A glutamate on a strand near the C-terminus of ClpS, the bacterial ATP-dependent Clp protease adapter protein, gives this site a negative charge right beside backbone groups open to hydrogen bonding. The binder is a nanobody, numbered sequentially along its chain. All structures and outcomes here are computed predictions, not measurements.

Target: MGPESPDSIPPHGPGNGDGDQDLDIGVVVRPRTRTRKPSMYKVLMLNDDYTPMEFVVHVLERFFAKTRDEATSIMLQVHQRGVGICGVFTYEVAESKVTQVMDLARQNQHPLQCTIEKD

Starting design: QGQLVESGGGLVQPGGSLRLSCADAGDISNVIIMAWYRQAPGKERELVARIFRSGVINYADFVKGRFTISRDNAKSTLYLQMNSLKPEDTAMYYCARKETEGLILSDTYWGQGTRVTVSA

This is the structural model for those sequences.
């Protein structure tokens, strides 16, 4: 099982003049991986002793589309385990959500911190 | 690889004490979590205790007040004070840390481990 390799087919033999003997060896067509999944990232919420629990629940509902029950469960995980998973997203979405959460927390004078970990 | 160096392990009788140390030579400004893990033969590595940059500390249930994690920031050293040791505490003990680069939390950096053996 070899490592993932770069596409090896240059685009130089495509086309043309016909008769037929010259096998169009110039069609060096690179197969590319059929599905190229973007890396996914967990958004993590870290415990602290100062951010109110109701603020955490609000954030999870507002920015992570959690129901009240789901948000409460995650909030308890954060409190009890020191960290909780808010959701899994592409990098750009995860970055945007962490930024929004931390901006709101600071506007409300809370030290809440979120971070991103590759899933 | 982080530069985590554990020391303080050894052979001790049941009921005894050991103090583990972990020197952290890396840049501590981005360190979010430091922790002690242990791994007994044939078992998976398990968390013993962790300390967040904020000062929040969590202990595994089996610790039951016998161990204390602490950090000396001036020396960049993490400690685990282990009291009332039992034979089931026999394991390799690993220092670990996670840090950020920008918004990303790193994979865990592991030390090489220090062996603790508790036997009569």
């Amino acid at each position: 099982m070899g490592p993932e390799s770069p596409d090896s087919i240059p685009p130089h033999g495509p086309g043309n003049g016909d008769g037929d003997q010259d096998l169009d060896i110039g069609v060096v067509v690179r197969p590319r991986t059929r599905t190229r999944k973007p890396s996914m990232y967990k958004v993590l919420m870290l415990n602290d002793d100062y951010t109110p629990m109701e603020f955490v629940v609000h954030v999870l509902e507002r920015f992570f589309a959690k129901t009240r029950d789901e948000a409460t469960s995650i909030m308890l995980q954060v409190h009890q385990r020191g960290v909780g998973i808010c959701g899994v997203f592409t990098y750009e979405v995860a970055e945007s959500k962490v930024t929004q959460v931390m901006d709101l927390a600071r506007q409300n004078q809370h030290p809440l911190q979120c971070t991103i970990e590759k899933d | 690889q982080g530069q985590l160096v554990e020391s303080g392990g050894g052979l001790v009788q049941p009921g005894g004490s050991l103090r583990l140390s972990c020197a952290d030579a890396g840049d501590i400004s981005n360190v979010i979590i430091m922790a002690w893990y242990r791994q007994a033969p044939g078992k998976e590595r398990e968390l013993v205790a962790r300390i967040f940059r904020s000062g929040v500390i969590n202990y595994a249930d089996f610790v039951k007040g016998r161990f204390t994690i602490s950090r000396d920031n001036a020396k960049s050293t993490l400690y685990l004070q282990m009291n009332s040791l039992k034979p089931e505490d026999t394991a390799m003990y690993y220092c670990a840390r996670k840090e950020t680069e920008g918004l990303i939390l790193s994979d865990t950096y592991w030390g090489q481990g220090t062996r603790v053996t508790v036997s009569a």

At the start, K98 in the binder's CDR3 pairs with that glutamate, E117. Binder L103 and L105 hydrogen-bond through their backbones to target T115 and I116, while CDR2 meets target R81, G82 and Q113. All mutations are in the binder.

Trial 1, K98R in CDR3, scores above the starting design and is kept. The salt bridge to target E117 persists, the pose shifts, and binder N58 gains a hydrogen bond to the backbone of target R81. Arginine's longer reach may let both contacts form together.

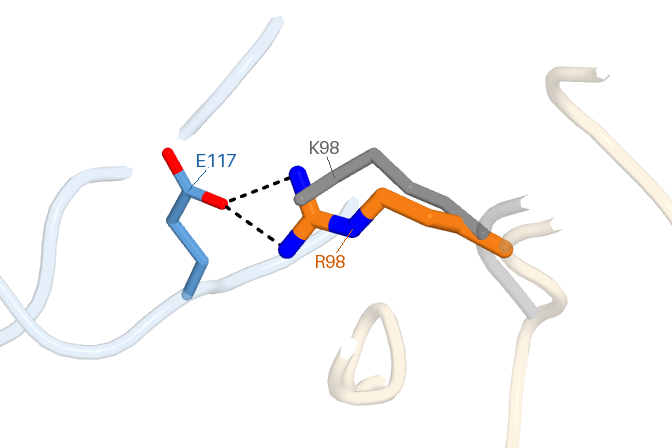
K98R beside target E117, with the old side chain gray, the new one orange and target residues blue. Throughout, dashed lines are the polar contacts of just the one model drawn; the text counts only contacts that most of the models share.

Trial 2, L105K in CDR3, scores far below the best design so far. Leucine rested against target T115, its backbone bonded to that strand; with lysine, the binder cannot be placed reliably. A charge is probably costly to bury here.

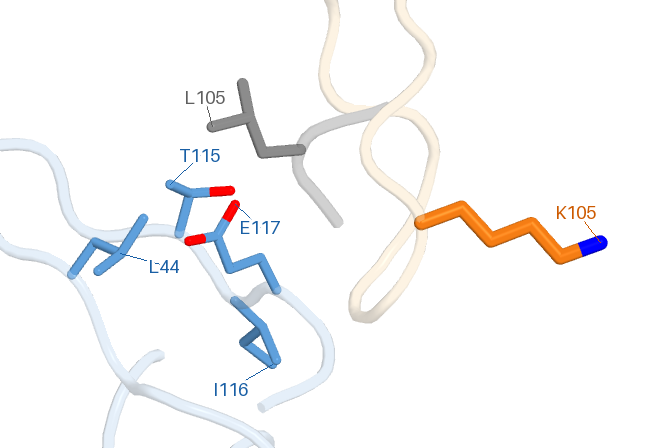
L105K laid onto the earlier pose, with target L44, T115, I116 and E117.

In trial 3, E101V makes the design far more likely to bind, by the model, and is carried forward. Neither side chain at this CDR3 position touches the target consistently, so direct contacts do not explain the gain. In CDR2, S54 now meets target N47 and V56 meets target R81.

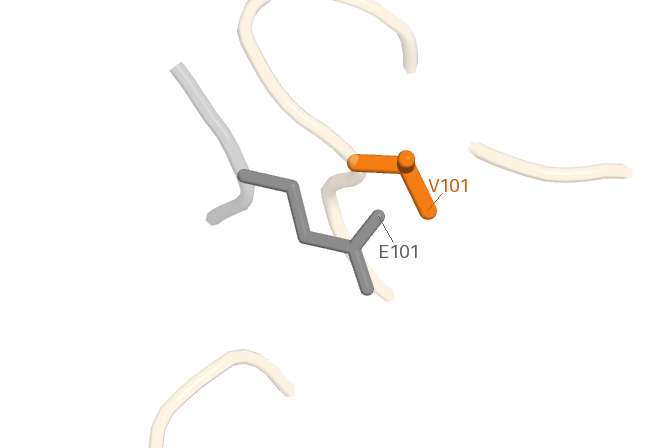
E101V, with no target residue close enough to draw.

Trial 4 brings F52L+V56I into CDR2 and scores below the best design so far. Position 52 still touches target G82 and V83, and position 56 still touches target N47, R81 and G82, but binder S54 leaves N47. With hydrophobicity conserved, shape may matter at either position.

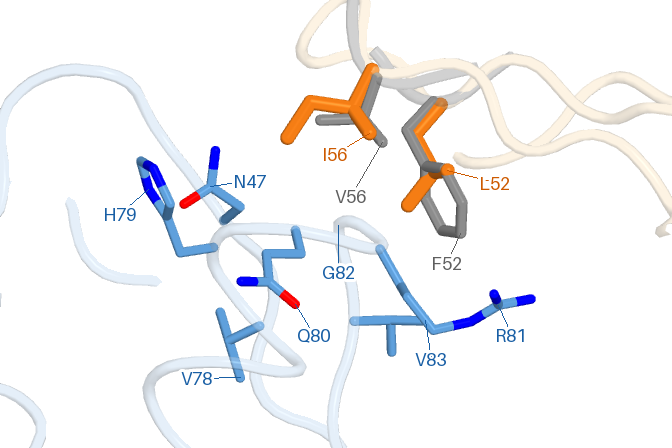
F52L+V56I with target N47 and V78 through V83.

With R98H+L103R in CDR3, trial 5 scores far below the best design so far and yields no trustworthy pose. Histidine, shorter and mostly neutral, is an unlikely replacement in the salt bridge to target E117. Arginine puts a charge where leucine lay against the target's helical E95 and V98. Either could be responsible.

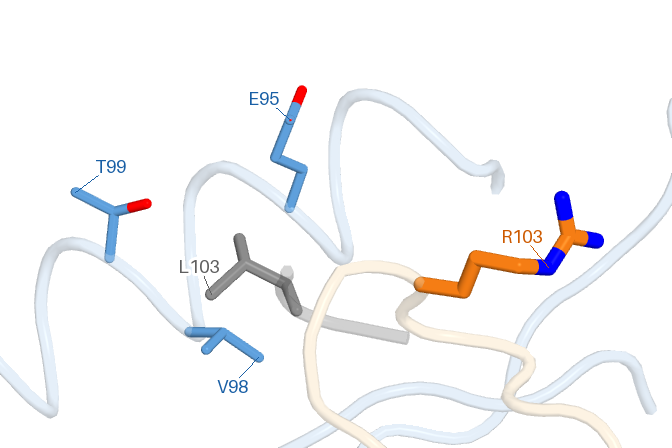
L103R laid onto the earlier pose, with target E95, V98 and T99.

Trial 6, V56T+T100L, is more likely to bind, by the model, and both mutations stay. In CDR2, threonine keeps valine's branched shape against target R81 and G82 and adds a hydrogen bond to N47. In CDR3, leucine covers target Q113 and T115, which threonine only grazed. Together these gains seem to outweigh losing binder R53's hydrogen bond to Q113 and binder S54's packing against N47.

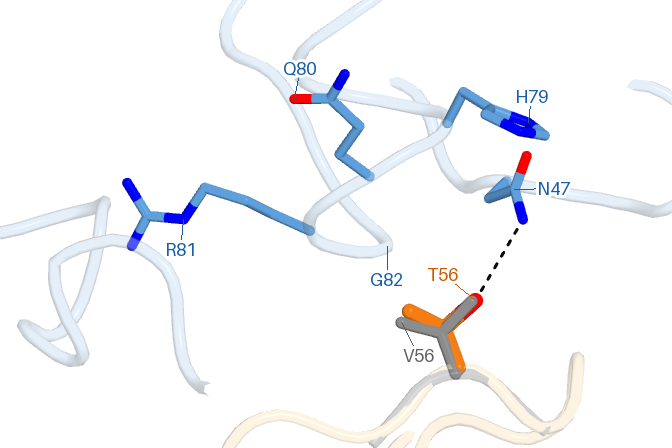
V56T with target N47, H79, Q80, R81 and G82.

Trial 7, R53E in CDR2, scores far below this new design. Arginine brushed target Q113, whereas glutamate holds no contact. So small a loss explains little; a negative charge may be unwelcome near target D48 and D49.

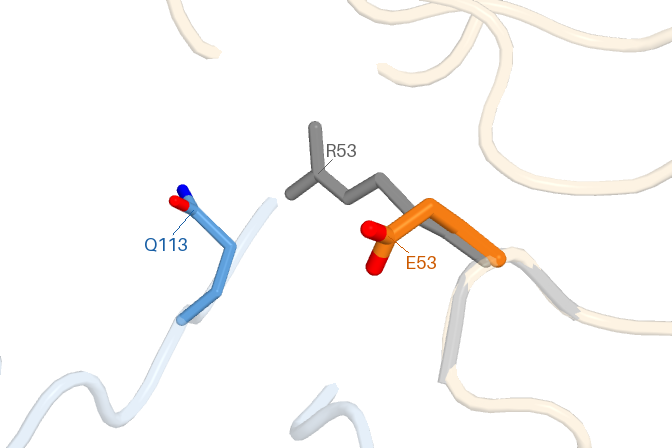
R53E with target Q113.

F52M+R53L leaves trial 8 far less likely to bind, by the model. Methionine keeps target G82 but loses V83, and leucine gives up the light touch on target Q113. The pose shifts, letting binder R50 hydrogen-bond to target R81's backbone. Losing the ring, the arginine or both may account for the drop.

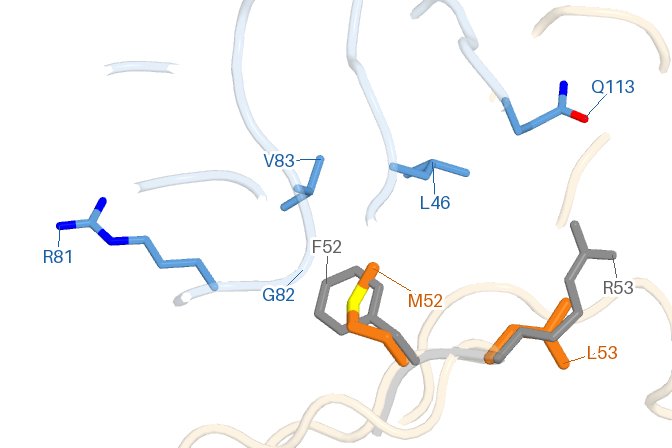
F52M+R53L with target L46, R81, G82, V83 and Q113.

Trial 9, N58Y+I104Y, scores far below the best design so far. In CDR3, Y104 keeps isoleucine's contact with target Y91, adds Y41 and I116, and hydrogen-bonds to E95. In CDR2, however, Y58 loses the hydrogen bond to target R81's backbone. Binder T56 also leaves R81, and binder L103 leaves target V98, suggesting that one or both rings disturb the fit.

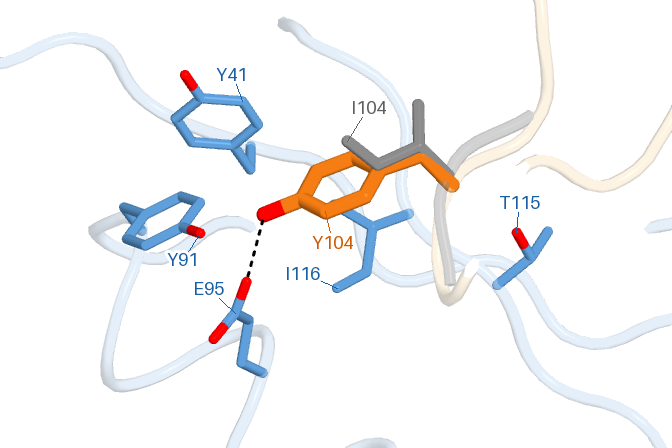
I104Y with target Y41, Y91, E95, T115 and I116.

By the model, L100Y in trial 10 is far less likely to bind. Tyrosine retains the packing against target Q113 and T115 and adds hydrogen bonds to Q113 and the C114 backbone. The contacts do not explain the loss, though new hydrogen bonds need not repay the cost of displacing water.

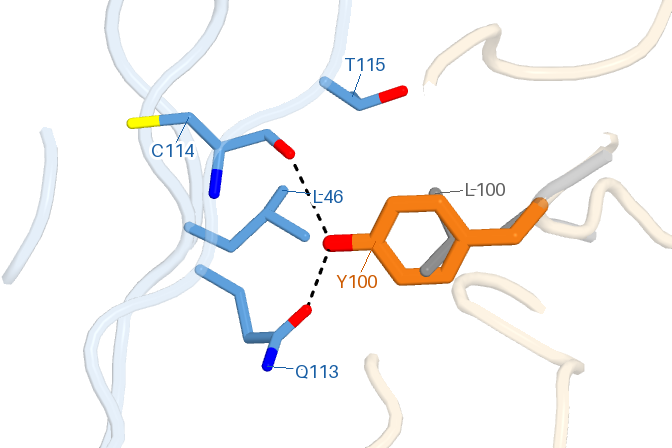
L100Y with target L46, Q113, C114 and T115.

Trial 11, L100E, also scores far below the leucine design. Glutamate trades packing against target Q113 and T115 for a hydrogen bond to T115. CDR2 gains bonds to the target backbone at Q80 and R81, but binder T56 leaves R81. This patch appears to prefer an aliphatic cover.

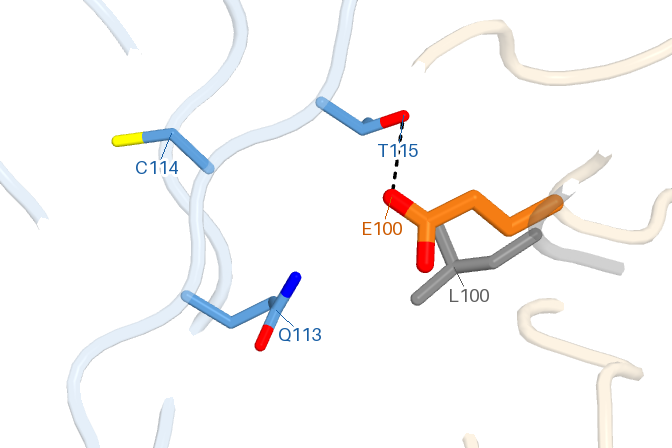
L100E with target Q113, C114 and T115.

In trial 12, S54N in CDR2 scores far below the best design so far. Serine skimmed target N47, D48 and D49; asparagine hydrogen-bonds to the N47 backbone. Binder T56, L100 and L103 lose their packing against target R81, Q113 and E95, respectively, so the local bond may come at the expense of the wider fit.

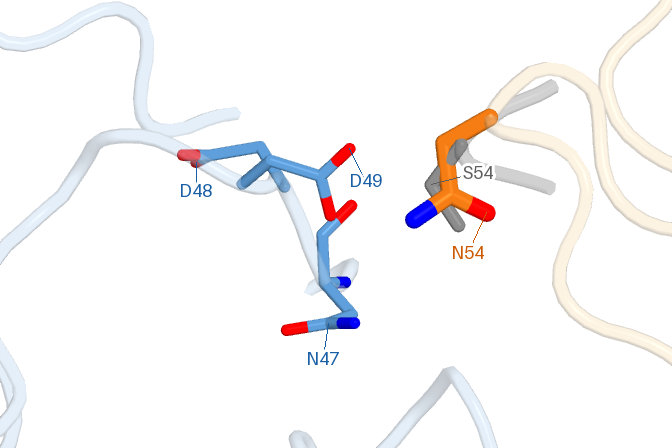
S54N with target N47, D48 and D49.

Trial 13, R53Y, scores about level with the best design so far, and arginine stays. Tyrosine leans on target L46 instead of grazing Q113, apparently an even exchange between two large side chains.

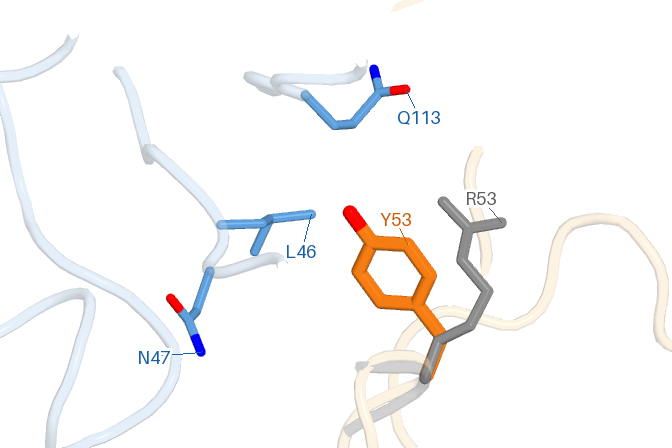
R53Y with target L46, N47 and Q113.

S54H makes trial 14 less likely to bind, by the model. Histidine reaches further than serine, touching target N47, D48 and G82 and bonding to the N47 backbone, but binder T56 loses its own hydrogen bond to N47. A small residue at 54 seems to leave its neighbours better placed.

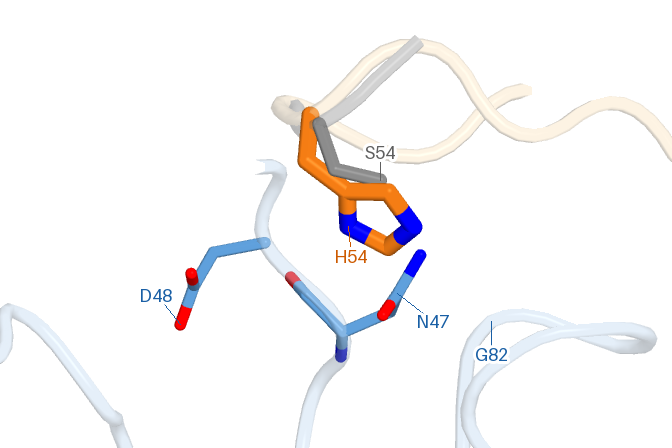
S54H with target N47, D48 and G82.

Trial 15, N58Q in CDR2, scores far below the best design so far. Glutamine still touches target R81 but no longer bonds to its backbone. The pose shifts, with binder T56 leaving R81 and binder L103 leaving target E95. The extra methylene probably carries the amide out of position.

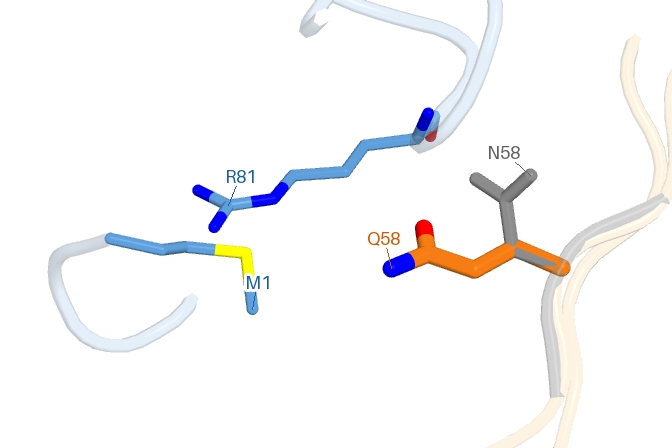
N58Q with target M1 and R81, the old binder laid onto the new pose.

In trial 16, R50H in CDR2 is less likely to bind, by the model. It removes a positive charge close to target R81, but histidine makes no lasting contact. Binder T56 loses its bond to target N47 and binder L103 its packing against target E95, which may outweigh any relief from repulsion.

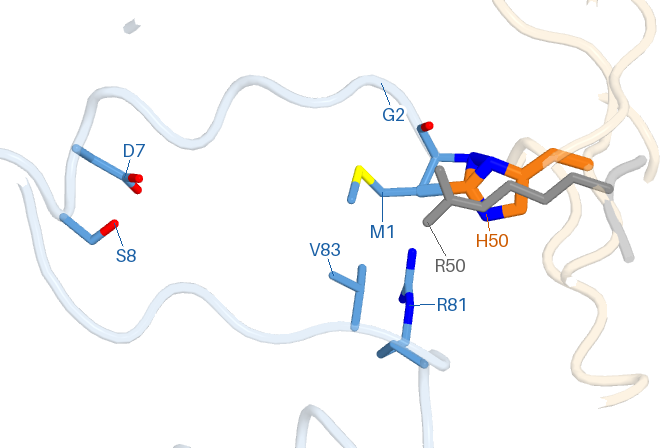
R50H with target M1, G2, D7, S8, R81 and V83.

Trial 17, F52D+R98H, scores far below the best design so far, with no dependable pose. Aspartate replaces the ring that covered target G82 and V83 with a small charged group, while histidine replaces the partner of target E117. Both are plausibly harmful, but neither is tested alone.

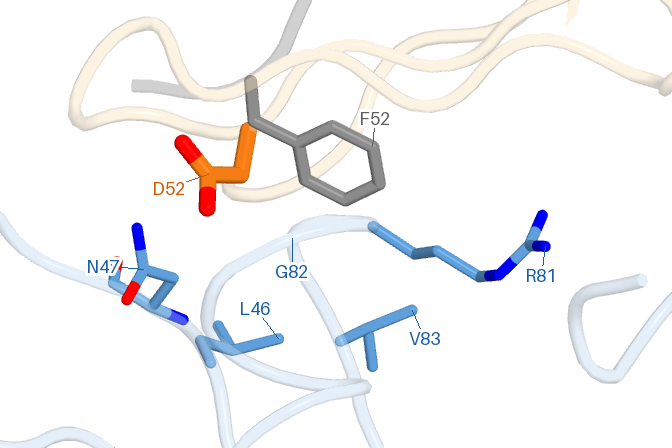
F52D with target L46, N47, R81, G82 and V83.

R53T, in trial 18, scores below the arginine design. Threonine loses the faint contact with target Q113 and the pose shifts, taking binder T56 off target R81 and binder L100 off Q113. A side chain long enough to reach the target may steady this loop.

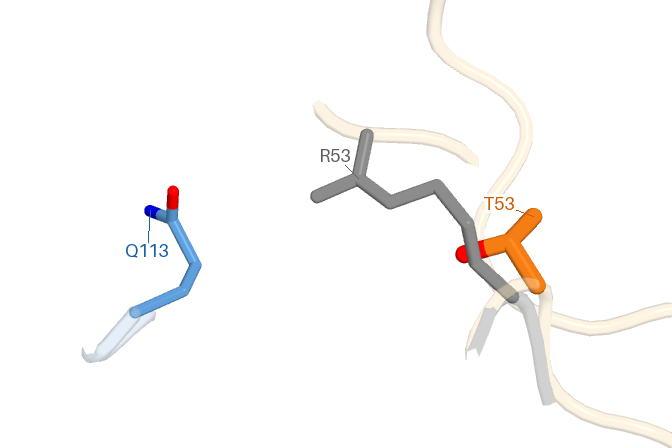
R53T with target Q113.

Trial 19, Y59R+L105V, is far less likely to bind, by the model. CDR2 position 59 has no regular target contact before or after. V105 keeps its packing against target T115 and its backbone pairing with I116, but the pose shifts and binder positions 103 and 105 both lose their hydrogen bonds to T115. Valine's branching near the backbone may be the cause, though Y59R could contribute.

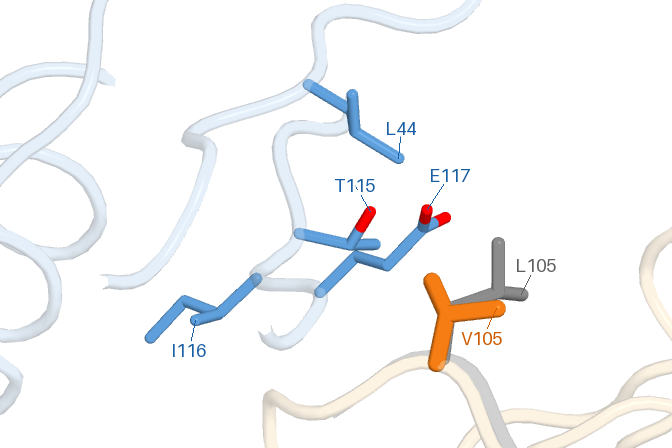
L105V with target L44, T115, I116 and E117.

The best design overall is that of trial 6, V56T+K98R+T100L+E101V, which scores far above the start and has a confidently predicted interface.

Final design: QGQLVESGGGLVQPGGSLRLSCADAGDISNVIIMAWYRQAPGKERELVARIFRSGTINYADFVKGRFTISRDNAKSTLYLQMNSLKPEDTAMYYCARRELVGLILSDTYWGQGTRVTVSA

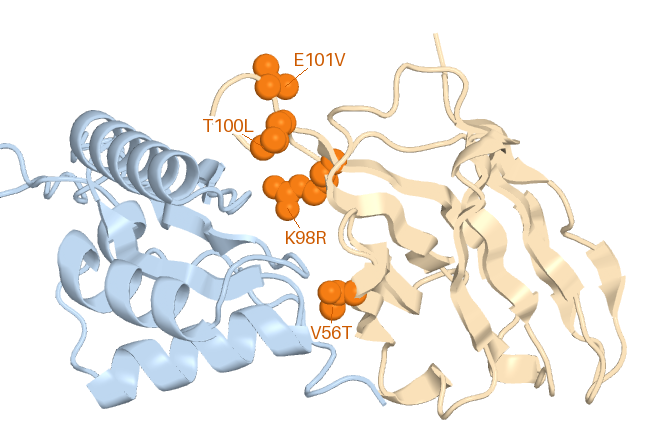
The whole final complex, with the target pale blue, the binder pale orange and side chains that differ from the start as orange spheres.

The predictions favor a CDR3 whose backbone bonds to target T115 and I116 through L103 and L105, with I104 against target Y91. They favor arginine at 98 for target E117, leucine at 100 over target Q113 and T115, and valine over glutamate at 101, despite its lack of contact. In CDR2, they favor phenylalanine at 52 over target G82 and V83, and short polar side chains, T56 and N58, for target N47 and the R81 backbone. Serine suits 54, arginine suits 50, and arginine or tyrosine suits 53. They disfavor glutamate at 53 or 100, lysine at 105, and larger residues at 54, 58 or 100, even where these add hydrogen bonds.